# Side-chain chemistry at a nanobody interface with an archaeal MarR regulator

The site on this archaeal MarR family transcriptional regulator poses a problem of mixed chemistry. Leucine, isoleucine and tyrosine side chains lie between an acidic stretch of helix and a run of lysines that ends in a short loop. A binder has to cover the nonpolar surface while accommodating charges of both signs.

Target sequence: MRISKEKKDKISEQILAYLYSINPKPAFTAHIAREIARDEEFVKKLLMKLKKKGLVTQIKKNPQGIDYSRRIRWKLSSQAYKIYKQNQ

The starting binder is a nanobody of 122 residues: QVQLQESGGGLVQAGGSLRLSCAASGRTDAPIFMGWFRQAPGKEREFVAAVLLVIGKTYNADSVKGRFTISRDNAKNTVSLQMNSLKPEDTAVYYCAALAYFEELNEFEEYWGQGTQVTVSS

Here is the predicted structure of the unmutated complex.
């Protein structure tokens, strides 16, 4: 929906802070959305944007390449974790 | 590729101020962090400040908190470092740095400016 850039940035920061706090455990999209009290599909859109910028990674378990995207999990990329840790 | 151009260094008295600027050119959509490091003679390069460009979150080393402020201008692909209450121990070569992410390659690359000297006299 129409949400300001400023608000999207704040929610994105909440996502990154949460993923930092549980690292190295990944989290399901639904769990992240529940923790920050936001719509799951909206949170997924933000996570995809953060992934495109190299800040988070998707976790898919199947080595045969079959996509189990119904239950996608997320964690910080190694680079994002290092930067967040440096500033704690 | 990304090129970084620094400006604003110089000589200043203790307690004074300087403002450094760093402009990015080339693949200006690739940087995800931009910031500043510094290196005094005989010491290792150290982190000063950075901004996470996608969300505007800033980070400062403890040694400069409250004195230095990093800011960005995404329309001009520029970050600036406002340095206040300067001390002789802030004397160093200040380097602009960027961490870029190239999604098509799934690769990270670091880019560095040439450095600008900041000298703080007592």
């Amino acid at each position: 929906m129409r949400i300001s850039k400023e608000k999207k940035d704040k929610i994105s920061e909440q996502i990154l802070a949460y993923l930092y706090s549980i690292n190295p455990k990944p989290a399901f999209t639904a769990h992240i959305a529940r923790e920050i009290a936001r719509d799951e599909e909206f949170v997924k859109k933000l996570l995809m944007k953060l992934k495109k910028k190299g800040l988070v990674t998707q976790i898919k378990k199947n080595p045969q390449g079959i996509d189990y995207s119904r239950r996608i999990r997320w964690k910080l990329s190694s680079q994002a974790y290092k930067i967040y840790k440096q500033n704690q | 590729q990304v090129q970084l151009q620094e400006s604003g260094g110089g000589l200043v008295q203790a307690g004074g101020s300087l403002r450094l600027s760093c402009a990015a050119s080339g693949r200006t959509d690739a940087p995800i962090f931009m910031g500043w490091f510094r290196q005094a003679p005989g010491k290792e390069r150290e982190f000063v400040a950075a901004v996470l460009l996608v969300i505007g979150k800033t980070y400062n080393a403890d040694s400069v908190k409250g004195r230095f402020t990093i800011s960005r201008d995404n329309a001009k692909n520029t970050v600036s470092l406002q340095m206040n209450s300067l001390k002789p121990e802030d004397t160093a070569v200040y380097y602009c740095a960027a961490l870029a992410y190239f999604e098509e390659l799934n690769e990270f690359e670091e880019y560095w400016g040439q450095g600008t000297q900041v000298t703080v006299s007592s």

All structures and outcomes described here come from computation, and none has been measured. Residues are numbered sequentially along each chain, without an antibody numbering scheme. Every mutation is in the binder, and each mutant is compared with the baseline, the best design up to that point.

## CDR1 and CDR2 around the target's Leu55

The first mutant, L52V, leaves predicted affinity about unchanged. In CDR2, Leu52 rests on target Leu55, whereas the shorter valine meets target Tyr84. The binder's Phe33 picks up both of those residues, while its Tyr101 loses target Lys52. The packing seems to be redistributed without net gain, and the starting design remains the baseline.

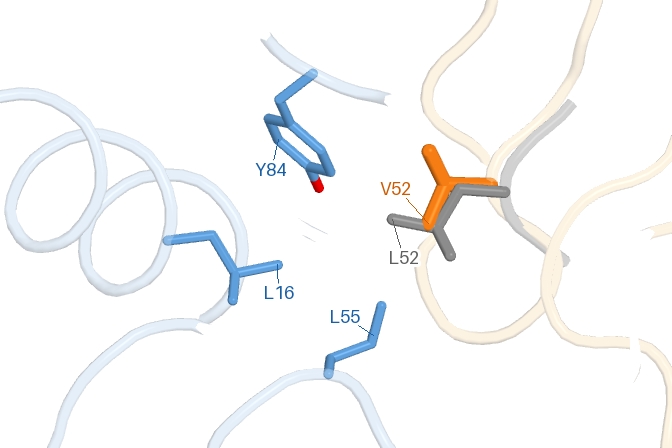
L52V near target Leu16, Leu55 and Tyr84, with the old side chain in gray, the new one in orange and target residues in blue. In every panel, a dashed line is a polar contact in that particular model; the text counts only contacts that most of the models share.

For I32V, in CDR1, the predicted effect is neutral. Isoleucine lies against target Lys53, and valine, one carbon smaller, against target Leu55. Either branched side chain apparently finds a nonpolar partner, since even lysine offers a hydrocarbon stem. Ile32 is kept.

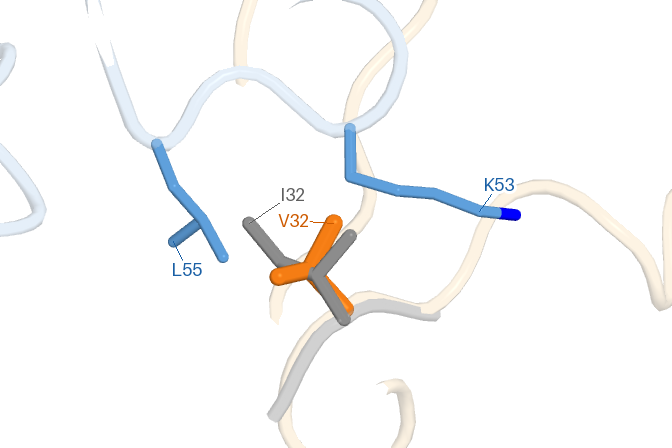
I32V beside target Lys53 and Leu55.

With I55K, predicted affinity decreases sharply. The CDR2 residue Ile55 sits against target Asp9 and Glu13, so a positive charge might look suitable, yet the mutant has no reliable binding geometry. One possibility is that a long, charged side chain fits poorly so close to the helix, whatever its attraction to the acids. The baseline stands.

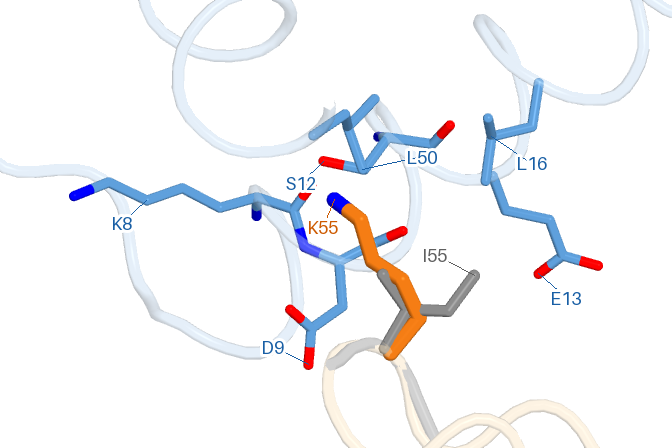
I55K laid onto the baseline pose, near target Asp9, Ser12, Glu13 and Leu16.

## CDR3 and the target's Gly54 loop

F108H comes out ahead in the prediction. Phe108 of CDR3 lies against target Gly54 and Gln79; histidine keeps the glutamine contact and forms a hydrogen bond to the glycine backbone. Glycine leaves its main chain accessible, which plausibly suits a flat ring with polar nitrogens.

Elsewhere, the binder's Phe33 and Tyr59 both reach target Tyr84, Tyr59 with a hydrogen bond, while Ile32 and Tyr101 lose contact with target Lys53 and Lys52, respectively. This mutant becomes the baseline.

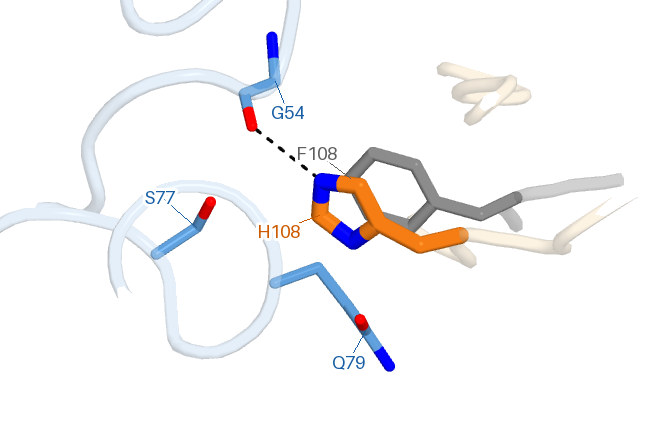
F108H with target Gly54, Ser77 and Gln79.

The predicted effect of Y101R is strongly negative. Tyr101, also in CDR3, covers target Lys53 and Gly54, and with arginine the model finds no dependable complex. Repulsion from the target's lysines may contribute, but so may the loss of a broad ring that lies well against the loop. Tyrosine stays.

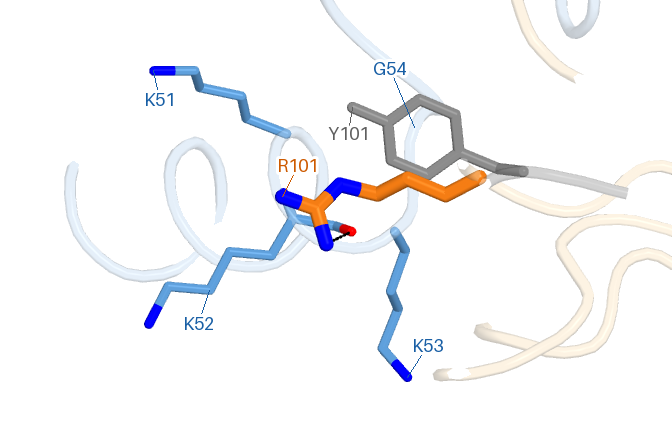
Y101R near target Lys51, Lys52, Lys53 and Gly54.

## CDR1 and CDR2 against the target helices

Predicted affinity increases with F33Y. In CDR1, Phe33 touches target Leu55, Ile83 and Tyr84. Tyrosine retains Ile83 and extends its hydroxyl to hydrogen-bond with target Asn87. The binder's Ile32 and Tyr101 recover their lysine contacts, and Tyr59 trades target Tyr84, hydrogen bond included, for Ile83. The hydroxyl may help in this setting, although the accompanying shifts could matter as much. Tyr33 is carried forward.

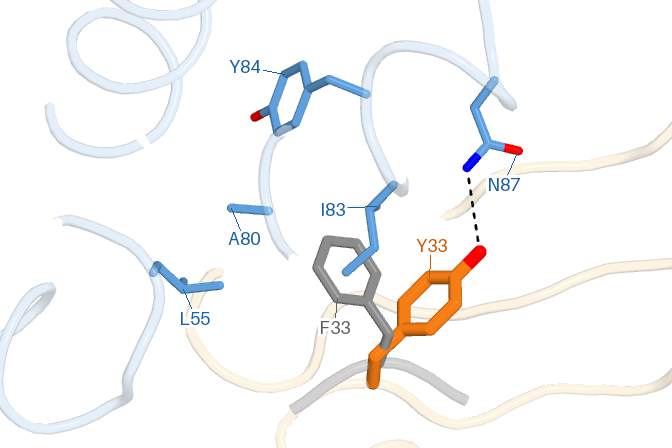
F33Y among target Leu55, Ala80, Ile83, Tyr84 and Asn87.

For P31V+L52N+I55T+K57R, the predicted effect is positive. Position 31 in CDR1 has no persistent target contact before or after. In CDR2, Asn52 only grazes target Glu13, Leu16 and Leu55, giving up leucine's packing on Leu55. Thr55 leaves target Asp9, settles against Ser12 and Glu13, and hydrogen-bonds to the glutamate. Arg57 preserves lysine's salt bridge to Glu13 and adds packing and a hydrogen bond with target Tyr84.

The binder's Tyr33 regains target Leu55 but loses its bond to Asn87, Tyr59 returns to Tyr84, and framework Phe47 reaches Gln86. A compact hydroxyl and a broad guanidinium group seem well matched to the glutamate, but no single mutation can be credited. All four enter the baseline.

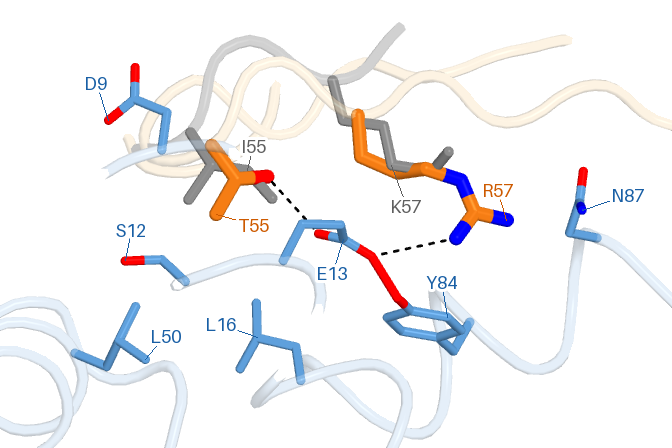
I55T and K57R with target residues including Ser12, Glu13 and Tyr84.

Y33I comes out behind in the prediction. Tyr33 now spans target Leu55, Ala80 and Ile83, of which isoleucine reaches only Ile83. The binder's Arg57 also lets go of target Tyr84, while Tyr59 gains a hydrogen bond there and loses Ile83. Hydrophobicity alone appears insufficient, and the patch probably needs the reach of a ring. Tyr33 is retained.

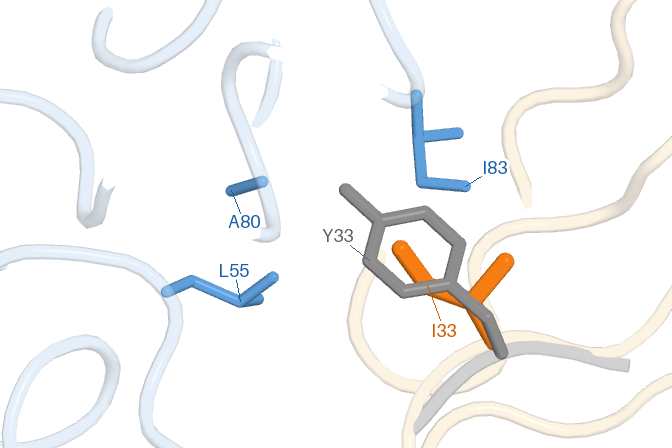
Y33I facing target Leu55, Ala80 and Ile83.

## Polar contacts across the binding loops

With T55A+R57Y+Y101L+E103Y, predicted affinity decreases steeply. The CDR2 mutations remove the groups that form the hydrogen bond and salt bridge to target Glu13. In CDR3, the ring over target Lys52, Lys53 and Gly54 is lost, as is the Glu103 charge that pairs with Lys52. No trustworthy complex emerges, so these losses cannot be weighed separately, and none of the mutations is kept.

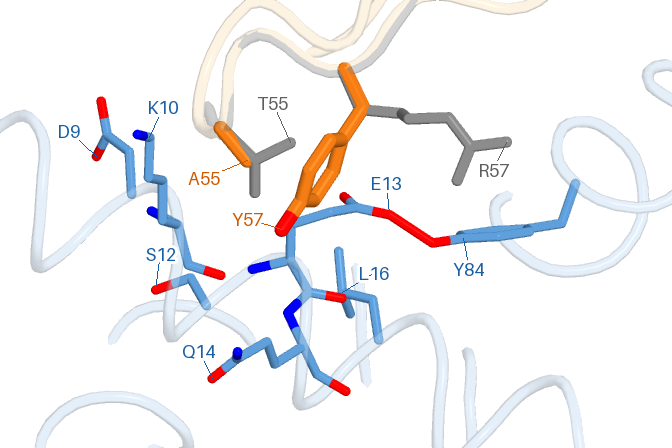
R57Y and T55A laid onto the baseline pose, near target Asp9, Ser12, Glu13 and Tyr84.

I32W+V54K+Y59Q+H108Q falls far behind in the prediction. Tryptophan adds bulk where Ile32 meets target Lys53, and lysine puts a charge where Val54 of CDR2 touches target Lys53 and Leu55. Glutamines replace Tyr59, which covers target Ile83, Tyr84 and Asn87, and His108, which in this baseline hydrogen-bonds to both Gly54 and Gln79. Crowding, repulsion and lost ring packing are all possible causes, but the mutant's placement is too uncertain to distinguish them. The baseline is unchanged.

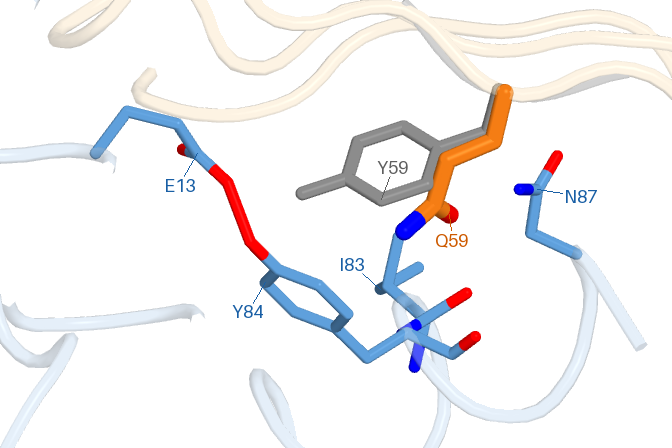
Y59Q laid onto the baseline pose, with target Glu13, Ile83, Tyr84 and Asn87.

## The acidic residues of CDR3

E110D makes no appreciable difference to predicted affinity. Neither glutamate nor aspartate holds a lasting contact with the target, and the charge is conserved, so shortening the side chain presumably changes little. Glu110 stays.

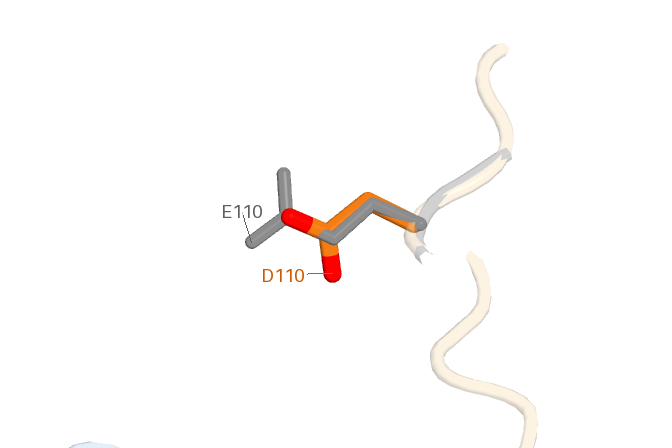
E110D, with no target residue close enough to be drawn.

E103P comes out about level in the prediction. Glu103 lies against target Lys52 and forms a salt bridge with it, whereas proline merely brushes the lysine. That ion pair thus seems dispensable, perhaps because water competes for both charges or because proline compensates by stiffening the loop. The baseline keeps glutamate.

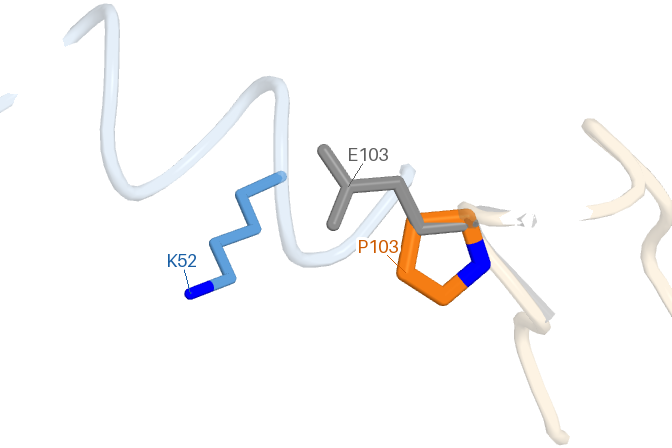
E103P beside target Lys52.

## The binder's tyrosines and their neighbors

The reversion Y33F has essentially no predicted effect. Phenylalanine keeps target Leu55 and Ile83 and exchanges Ala80 for Tyr84. The binder's Tyr59 gains hydrogen bonds to target Glu13 and Tyr84, Arg57 loses its bond to Tyr84, Thr55 loses packing on Glu13, and Phe47 moves from Gln86 to Asn87.

The earlier advantage of tyrosine therefore seems to depend on context, which fits the disappearance of its bond to target Asn87 in this baseline. Together with Y33I, the result suggests that the ring matters more than the hydroxyl. Tyr33 remains.

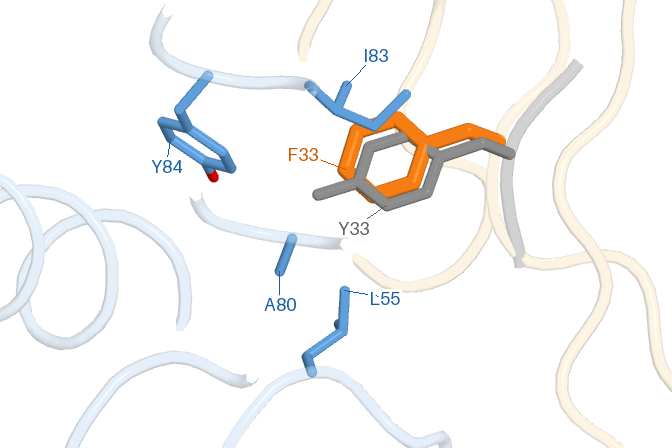
Y33F among target Leu55, Ala80, Ile83 and Tyr84.

For I32V+Y59L+Y101L+E103D, the predicted effect is large and negative. Leucines replace the tyrosines that cover target Ile83, Tyr84 and Asn87 on one side and Lys52 to Gly54 on the other. The other mutations shorten the side chains facing target Lys53 and Lys52, and no credible binding mode results. Since I32V was neutral in the starting design and position 103 tolerates proline, the lost rings are the likelier cause, though neither is isolated. The mutant is set aside.

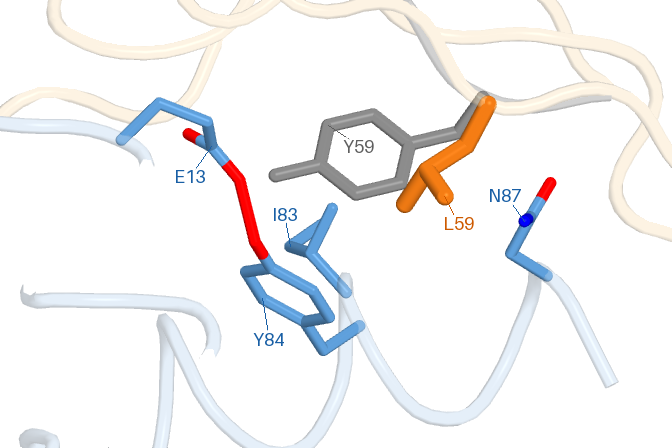
Y59L laid onto the baseline pose, near target Glu13, Ile83, Tyr84 and Asn87.

Y101Q decreases predicted affinity markedly. The tyrosine ring lies over target Lys52, Lys53 and Gly54, and with glutamine the binder no longer docks convincingly. Because glutamine is uncharged, repulsion cannot explain both this result and Y101R. Their common feature is loss of the tyrosine, whose flat face probably supports the lysine stems and the loop backbone. Tyr101 is preserved.

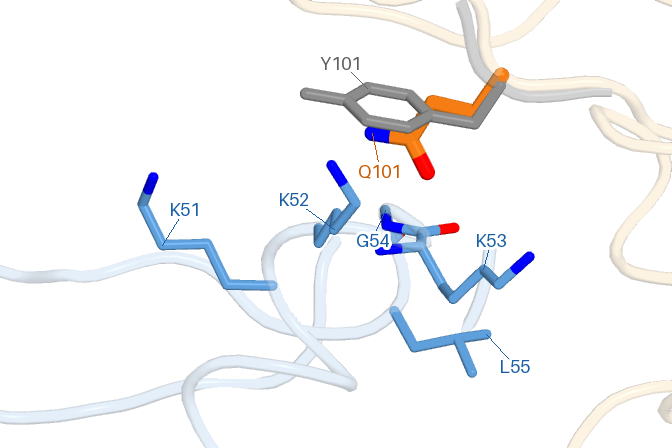
Y101Q laid onto the baseline pose, alongside target Lys51 to Leu55.

I32E+T55Y+Y101H+H108L comes out far behind in the prediction. An acid replaces the nonpolar contact with target Lys53, and a bulky ring replaces the threonine bonded to target Glu13. Histidine offers a smaller ring than Tyr101, while leucine cannot make the side-chain hydrogen bonds of His108. With no well-defined complex to inspect, the loss cannot be assigned to any one mutation, and the baseline holds.

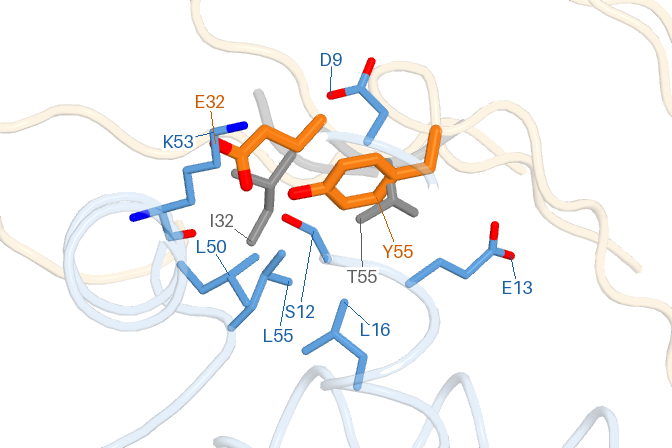
T55Y and I32E with target residues including Ser12, Glu13, Lys53 and Leu55.

Predicted affinity decreases greatly with Y33D+N52S+R57F+E103G. Aspartate puts a charge where Tyr33 covers target Leu55, Ala80 and Ile83, and phenylalanine cannot reproduce the polar bonds of Arg57 to target Glu13 and Tyr84. Serine shortens the lightly engaged Asn52, and glycine removes the ion pair with target Lys52. The changes at 33 and 57 look the most damaging, but this is only an inference, as the model cannot place the mutant reliably. None is adopted.

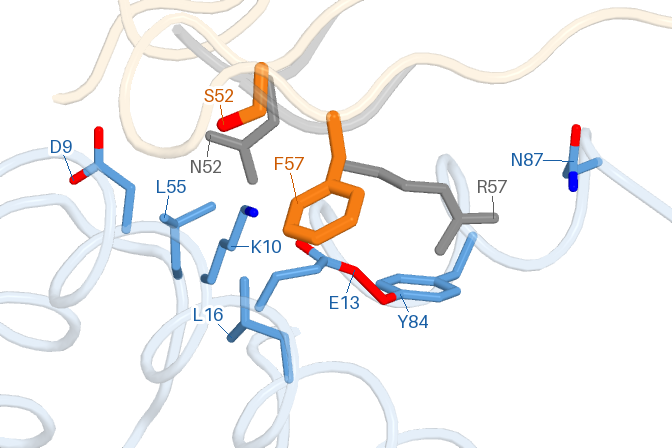
R57F and N52S laid onto the baseline pose, near target Glu13, Leu16, Leu55 and Tyr84.

## The interface as a whole

The best design overall carries P31V+F33Y+L52N+I55T+K57R+F108H. It comes out far ahead of the starting nanobody in the prediction, and its interface is modelled with confidence.

Final sequence: QVQLQESGGGLVQAGGSLRLSCAASGRTDAVIYMGWFRQAPGKEREFVAAVNLVTGRTYNADSVKGRFTISRDNAKNTVSLQMNSLKPEDTAVYYCAALAYFEELNEHEEYWGQGTQVTVSS

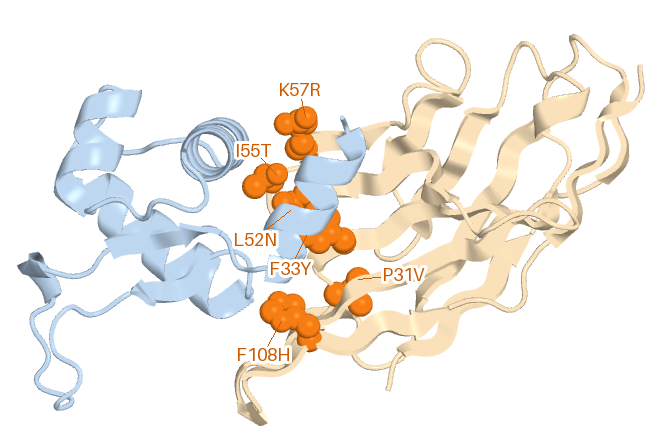
The final complex, with the target in pale blue, the binder in pale orange and side chains that differ from the start as orange spheres.

The predictions favor rings on the target's nonpolar surfaces: tyrosine or phenylalanine at binder position 33 over target Leu55 and Ile83, and tyrosine at 101 over Lys52, Lys53 and Gly54. At 108 they prefer histidine, a ring that can also hydrogen-bond to the Gly54 backbone and Gln79. Tyr59 covers target Ile83, Tyr84 and Asn87, and Val54 touches Lys53 and Leu55, although neither binder position is varied alone.

At target Glu13, the favored arrangement pairs a compact hydrogen-bonding residue, Thr55, with Arg57, which also reaches target Tyr84; the evidence supports them only as part of a group. Position 32 accepts isoleucine or valine, and positions 103 and 110 tolerate the single substitutions tried. The predictions argue against lysine at 55, isoleucine at 33, and arginine or glutamine at 101. On this target, they favor side chains whose shape fits the surface, and a nearby opposite charge is not enough to justify a mutation.